# Editing a minibinder against a nuclear transport factor 2 family protein

The binder covers a surface of helix, strands and loops, where hydrophobic side chains lie among charged ones. The target is a nuclear transport factor 2 family protein from Alphaproteobacteria, possibly a single domain of it. Every structure and outcome described here comes from computation, not experiment.

Target: MLIYTEMEAAMRTDDADRYAALLAENFEYVRHKSQDTIGREAMRNLLTKVWRPGNRTIEDLRCLYENDDILVVHTTLSFASGSREGAMIVHHKRDGLIVRAESGVSDLSDGARPGSVPQRIPTHSAAPGSGPIPHETSI

Starting binder: MRERYRGLSEEERRRELRRKVEEVRRRSPNDPKVKEKIAEAKMTYYYSKDEEDFLDAMEILEELL

Predicted complex (target, then binder):
Amino acid sequence: MLIYTEMEAAMRTDDADRYAALLAENFEYVRHKSQDTIGREAMRNLLTKVWRPGNRTIEDLRCLYENDDILVVHTTLSFASGSREGAMIVHHKRDGLIVRAESGVSDLSDGARPGSVPQRIPTHSAAPGSGPIPHETSI
Amino acid sequence: MRERYRGLSEEERRRELRRKVEEVRRRSPNDPKVKEKIAEAKMTYYYSKDEEDFLDAMEILEELL
């Protein structure tokens, strides 16, 4: 069962409930680095907060591939904060519902920040006391 | 609560978020529901990195204390 058209509609209308309806009850988003897991309810709560009017602009949104088992989506987003990102998300499906999602996300900001190079992210590298530490990437 | 976190720089927000996450982890080190809420809070802030997402993330964490 193909679901991309419904997913696109939910994303373009900031409809967290409509998106969550595509997720299985046992849905998991698993962060490979931290092994963090969030389920369907946590994802719905997250999207309800962050999908607010004016927070993001979808610059690009495409289905790269879909069959009965997987859906691969590419998107480029810009945010009111001025940041931009590209994401490639693989969704694993069972019975027409998403049971697991994995994503690769790249920071596409214009490079105004010092050290904003795309090849390597200094995660876990800052020693205590090295000023404000950008540890957000380790989560 | 939200007011004490307004007006912070991006660097200050990251520091406050990390500090609060560590506090919650110390209080509830092996609770899987708390672990999931921490993940939700972090993803909320890092979605756009703007002030409103940061304030929402801090509220999630404060409710766990």
């Amino acid at each position: 069962m193909l679901i991309y058209t419904e997913m696109e509609a939910a994303m373009r209308t900031d409809d967290a409930d409509r998106y969550a309806a595509l997720l299985a009850e046992n849905f998991e988003y698993v962060r490979h680095k931290s092994q963090d897991t969030i389920g369907r309810e946590a994802m719905r709560n997250l999207l309800t907060k962050v999908w607010r009017p004016g927070n993001r602009t979808i610059e690009d949104l495409r289905c790269l591939y879909e069959n009965d088992d997987i859906l691969v989506v590419h998107t480029t987003l810009s945010f009111a904060s001025g940041s931009r990102e590209g994401a490639m998300i693989v969704h694993h499906k069972r019975d027409g519902l998403i049971v697991r999602a994995e994503s690769g996300v790249s920071d596409l900001s214009d490079g105004a920040r010092p050290g904003s190079v795309p090849q390597r992210i200094p995660t876990h590298s800052a020693a205590p006391g090295s000023g404000p530490i950008p540890h957000e990437t380790s989560i | 609560m939200r007011e004490r976190y307004r007006g912070l720089s991006e660097e200050e927000r990251r520091r406050e978020l990390r500090r609060k996450v560590e506090e919650v982890r110390r209080r509830s080190p092996n609770d899987p529901k708390v672990k999931e809420k921490i993940a939700e809070a972090k993803m909320t802030y890092y979605y756009s990195k703007d002030e409103e997402d940061f304030l929402d993330a801090m509220e999630i964490l404060e409710e766990l204390l």

Each mutant is built on and compared with the incumbent, the best design so far.

## E to Y at position 36, Y to V at 47, S to Q at 48

Binder E36 touches target I38, G39 and A42, while binder Y47 and S48 meet target F79, with Y47 also hydrogen-bonding to target W51 and R56. The predicted effect is strongly negative. No reliable pose emerges, perhaps because several anchors change together.

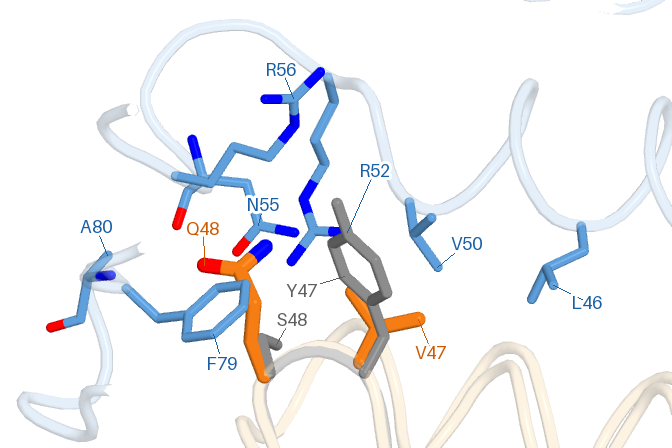
Y to V at position 47 and S to Q at 48, overlaid on the earlier pose near target V50, R56 and F79 (old side chains gray, new orange, target blue). Dashes in these pictures mark polar contacts in a single prediction; the description keeps to bonds found in a majority of the models.

## E to I at position 11, A to L at 39, S to A at 48

Binder E11 has no stable partner, A39 rests against target D36, and S48 contacts target F79 and S81. The calculation heavily disfavors this mutant. The leucine reaches target R31, I38 and L46, but the binder shifts and its K42 loses a salt bridge, suggesting crowding.

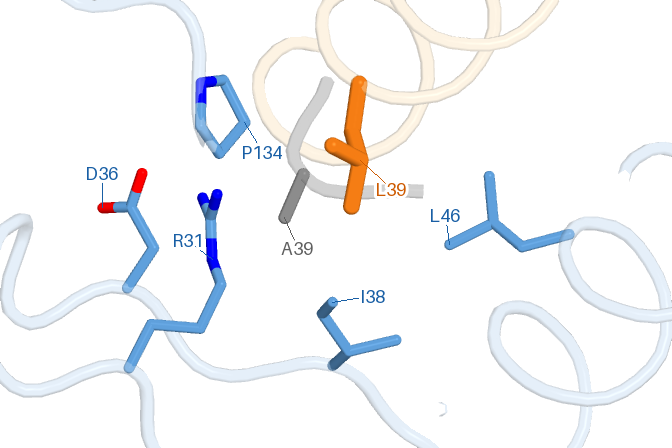
A to L at position 39, with target R31, D36 and I38.

## A to D at position 39, Y to F at 46, E to Q at 52

Binder A39 adjoins target D36, Y46 lies against target E136 and I139, and E52 grazes target R52. Binding is predicted to be far weaker. The pose is uncertain, although repulsion between the new aspartate and target D36 is plausible.

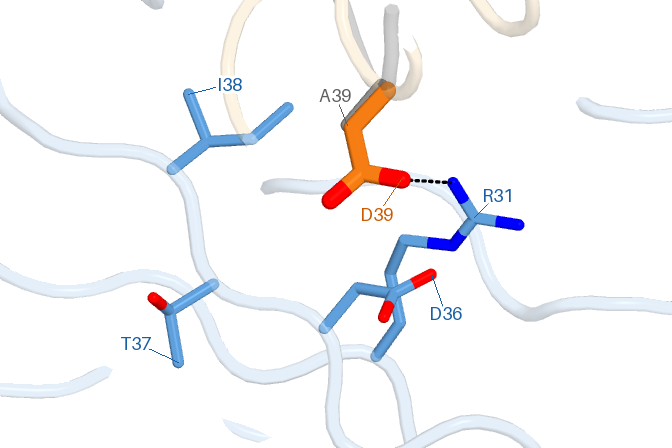
A to D at position 39, beside target D36.

## Y to D at position 46

Binder Y46, in helix 2, leans on target E136 and I139. The edit is predicted to be helpful, and this mutant becomes the incumbent. The aspartate forms a salt bridge with target R31, while binder L17, R18 and Y45 now meet target I139. Charge pairing probably suits this spot better than an aromatic ring.

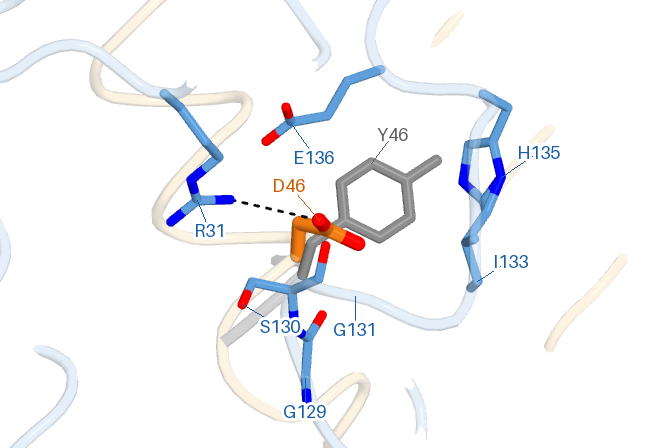
Y to D at position 46, with target R31 and E136.

## D to S at position 46, E to D at 52, D to E at 56

Binder D46 pairs with target R31, while helix 3 residues E52 and D56 brush target R52 and touch target K49, respectively. The predicted effect is negative. The new E56 bridges to target K49, but serine cannot keep the R31 salt bridge, probably the greater loss.

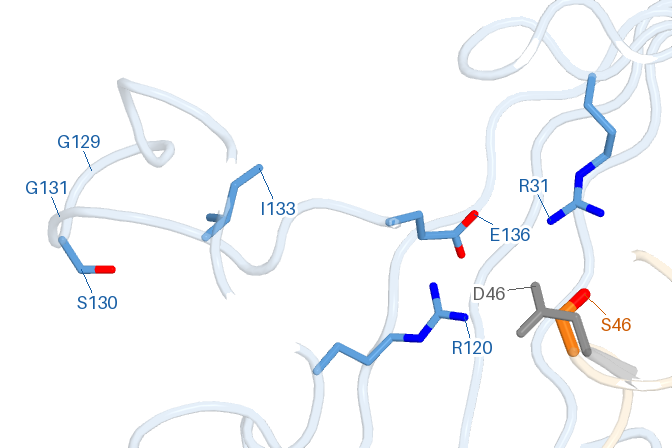
D to S at position 46, with target R31 and E136.

## R to Q at position 14, E to Y at 36

Binder R14 lacks a lasting contact, whereas E36 fits against target I38 and A42 and hydrogen-bonds to the G39 backbone. This pair is predicted to be very harmful. No dependable pose is found, as with the earlier tyrosine at 36, casting suspicion on that bulky ring.

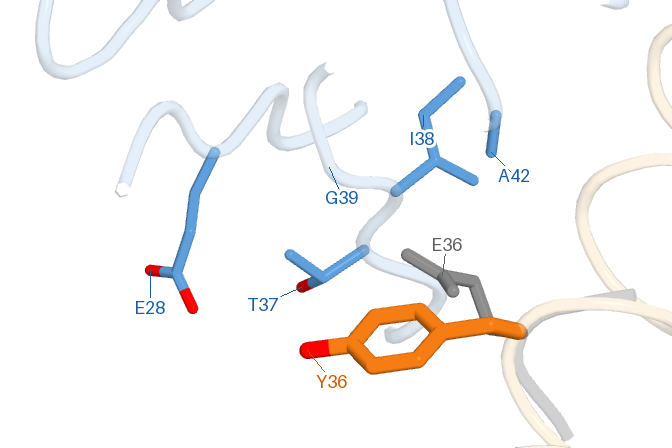
E to Y at position 36, near target I38, G39 and A42.

## M to F at position 43

Binder M43, in helix 2, nestles among target Y29, R31, D36, I38 and L46. The mutant is predicted to bind more weakly. Phenylalanine keeps these neighbors except D36, so flexible methionine may simply fit the space better than a rigid ring.

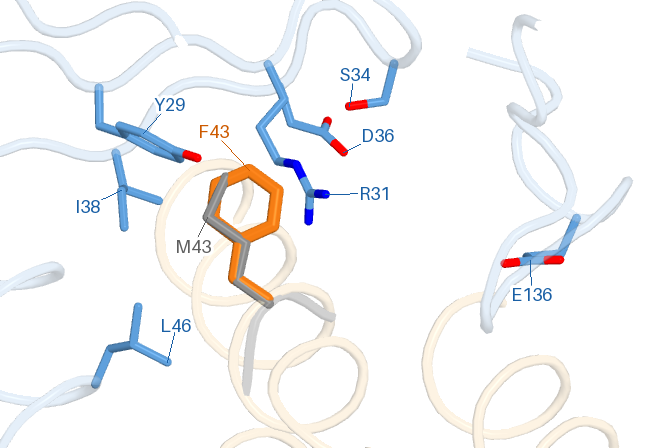
M to F at position 43, among target Y29, R31, I38 and L46.

## S to L at position 48, D to Y at 50, D to Q at 53

Binder S48 contacts target N55, F79 and S81, while D50 and D53 form salt bridges with target R52. The set is predicted to be harmless, but with no gain the incumbent stays. The leucine packs against target V50 and F79, and the other two find backbone hydrogen bonds, perhaps offsetting the lost bridges.

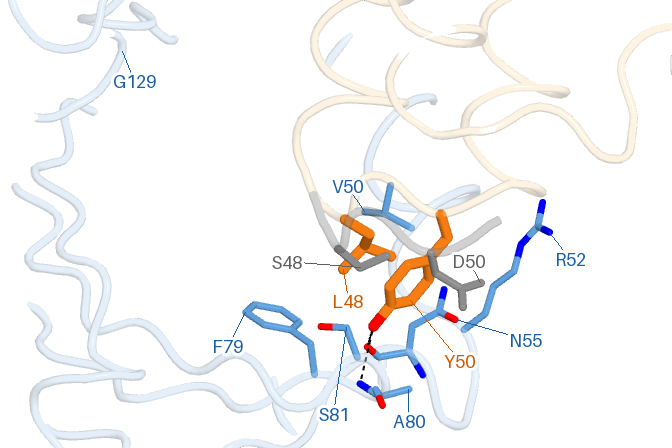
S to L at position 48 and D to Y at 50, near target V50, N55 and F79.

## K to M at position 20, D to N at 56

Binder K20, in helix 1, has no regular target partner, and D56 touches target K49. The calculation favors this mutant, so both edits carry forward. The asparagine keeps that contact and binder E52 settles against target R52, but such small changes leave the gain unexplained.

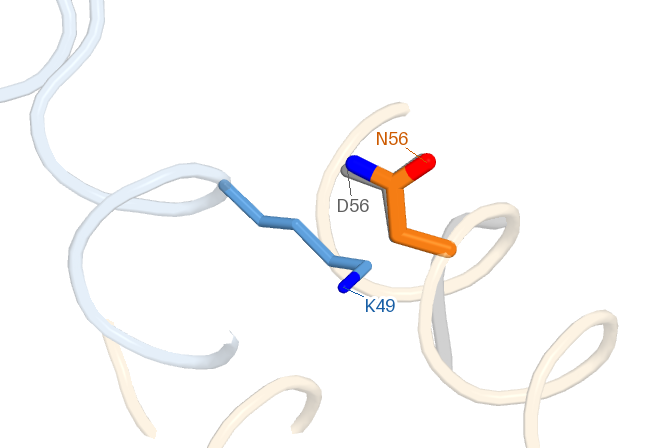
D to N at position 56, beside target K49.

## R to K at position 27

Binder R27, in helix 1, makes no persistent target contact. The predicted effect is neutral, leaving the incumbent in place. Lysine retains the charge and likewise finds no partner.

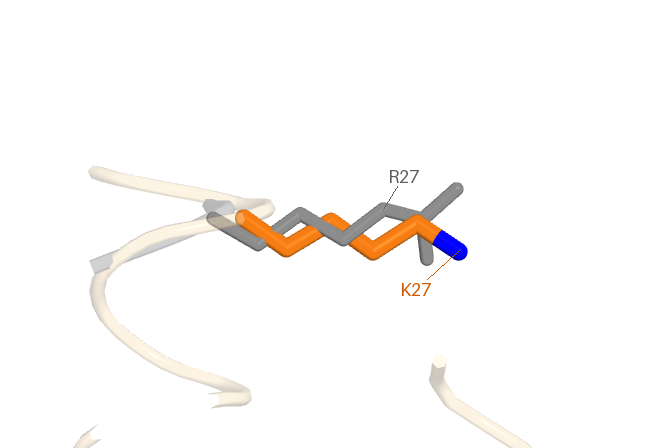
R to K at position 27, with no target residue near enough to draw.

## K to Q at position 49

Binder K49, in the loop after helix 2, only skims target H135. Predicted binding is essentially unchanged, and the edit is not kept. Glutamine has no steady partner, suggesting that this position contributes little.

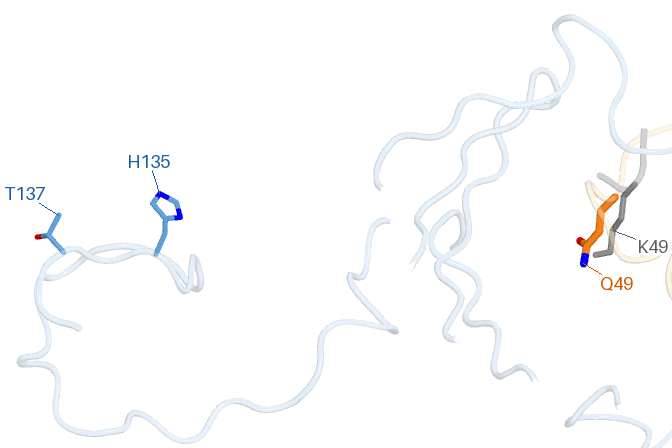
K to Q at position 49, near target H135 and T137.

## Y to Q at position 45, D to Q at 50, I to Q at 60

Binder Y45 now lacks a consistent contact, D50 pairs with target R52, and I60 rests on target K49. The mutant is strongly disfavored by the calculation. Hydrogen bonds replace the salt bridge at 50, binder Y47 loses its bond to target W51, and binder K42 approaches the like-charged target R31. The damage may be cumulative.

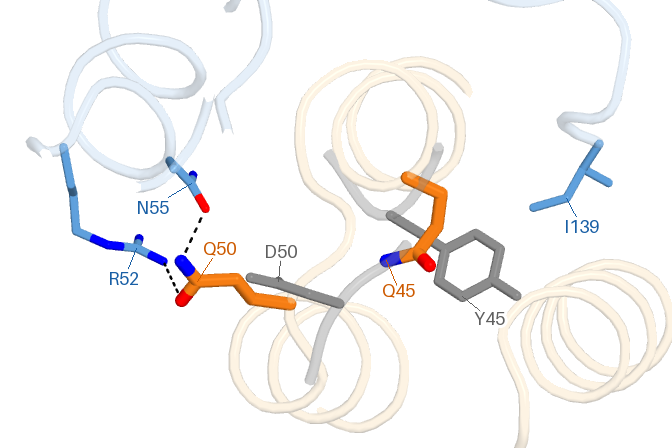
D to Q at position 50 and Y to Q at 45, with target R52, N55 and I139.

## K to P at position 42, E to Y at 52, N to E at 56

Binder K42 links to target D36 and the I139 backbone, while E52 and N56 touch target R52 and K49. The predicted effect is severely negative. No credible pose results, possibly because proline removes the salt bridge and distorts helix 2.

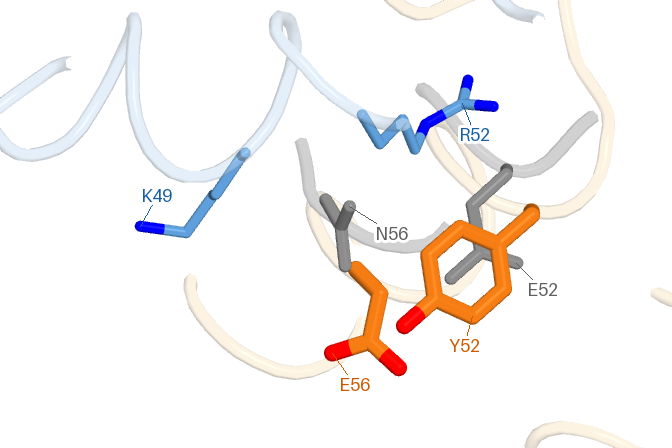
E to Y at position 52 and N to E at 56, overlaid on the earlier pose near target K49 and R52.

## R to E at position 14, D to N at 53, E to Q at 62

Binder R14 and E62 have no fixed target partners, while D53 engages target R52 and N55. This mutant is predicted to bind more tightly and becomes the incumbent. The asparagine hydrogen-bonds to target R52, and binder M43 and Y47 gain packing with target I133 and W51. Better seating may explain the gain, but no single edit can be credited.

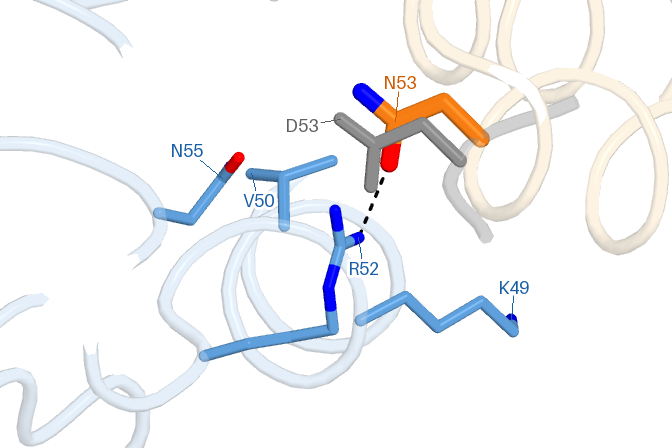
D to N at position 53, with target R52 and N55.

## A to L at position 39, Y to F at 45, K to M at 49

Binder A39 sits against target D36, while Y45 and K49 lightly touch target T137. The combination is predicted to be highly harmful. Leucine again reaches target R31 and I38, and binder K42 again loses its bridge to target D36, consistent with limited room at 39.

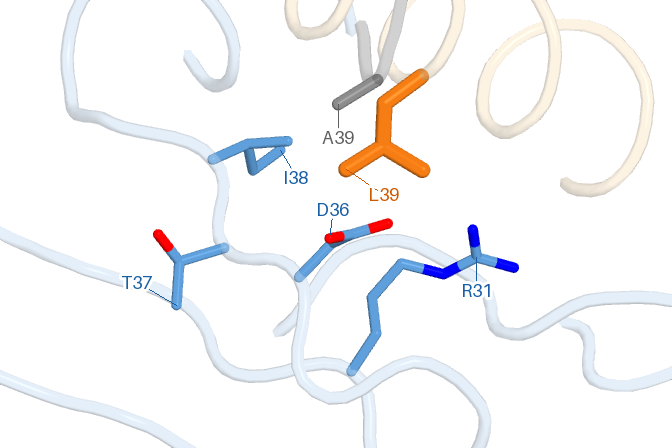
A to L at position 39, among target R31, D36 and I38.

## M to D at position 43, Y to W at 47, E to D at 52

Binder M43 and Y47 fill largely hydrophobic sites around target L46 and F79, and E52 lies against target R52. Much weaker binding is predicted. The pose cannot be trusted, but burying a charge at 43 and enlarging the ring at 47 could both be costly.

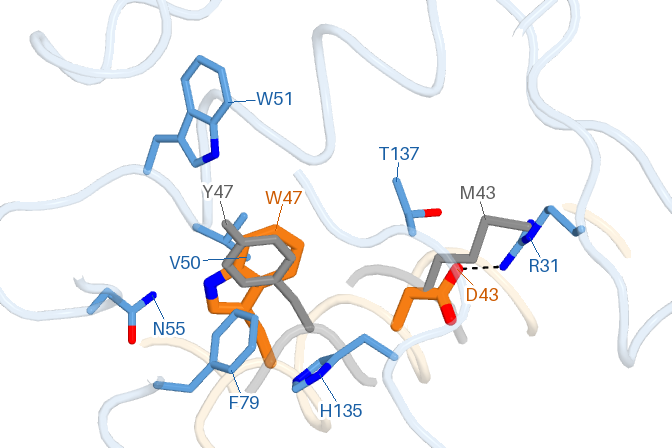
Y to W at position 47 and M to D at 43, near target R31, W51 and F79.

## What this target wants

The best design carries E14, M20, D46, N53, N56 and Q62. It has a confidently modelled interface and is predicted to bind far more tightly than the start.

Final binder: MRERYRGLSEEERERELRRMVEEVRRRSPNDPKVKEKIAEAKMTYDYSKDEENFLNAMEILQELL

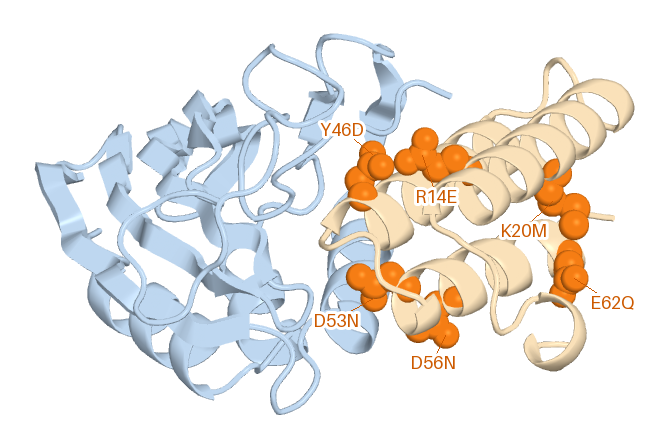
The final complex, with the target pale blue, the binder pale orange and changed side chains as orange spheres.

The predictions favor an interface carried by binder helix 2. Its clearest preferences are flexible methionine at 43, against target Y29, I38 and L46, and aspartate at 46, opposite target R31. Combined edits suggest also keeping E36 by the target's G39 backbone, small A39 and positive K42 by target D36, and Y47 to pack and hydrogen-bond around target W51, R56 and F79.

Near target K49 and R52, neutral amides at binder positions 53 and 56 are compatible with better predicted binding, so not every positive charge needs an acidic partner. Binder positions 27 and 49 tolerate mild edits. The calculations argue against phenylalanine at 43 and, less directly, against tyrosine at 36, bulk or negative charge at 39, proline at 42 and replacing Y47.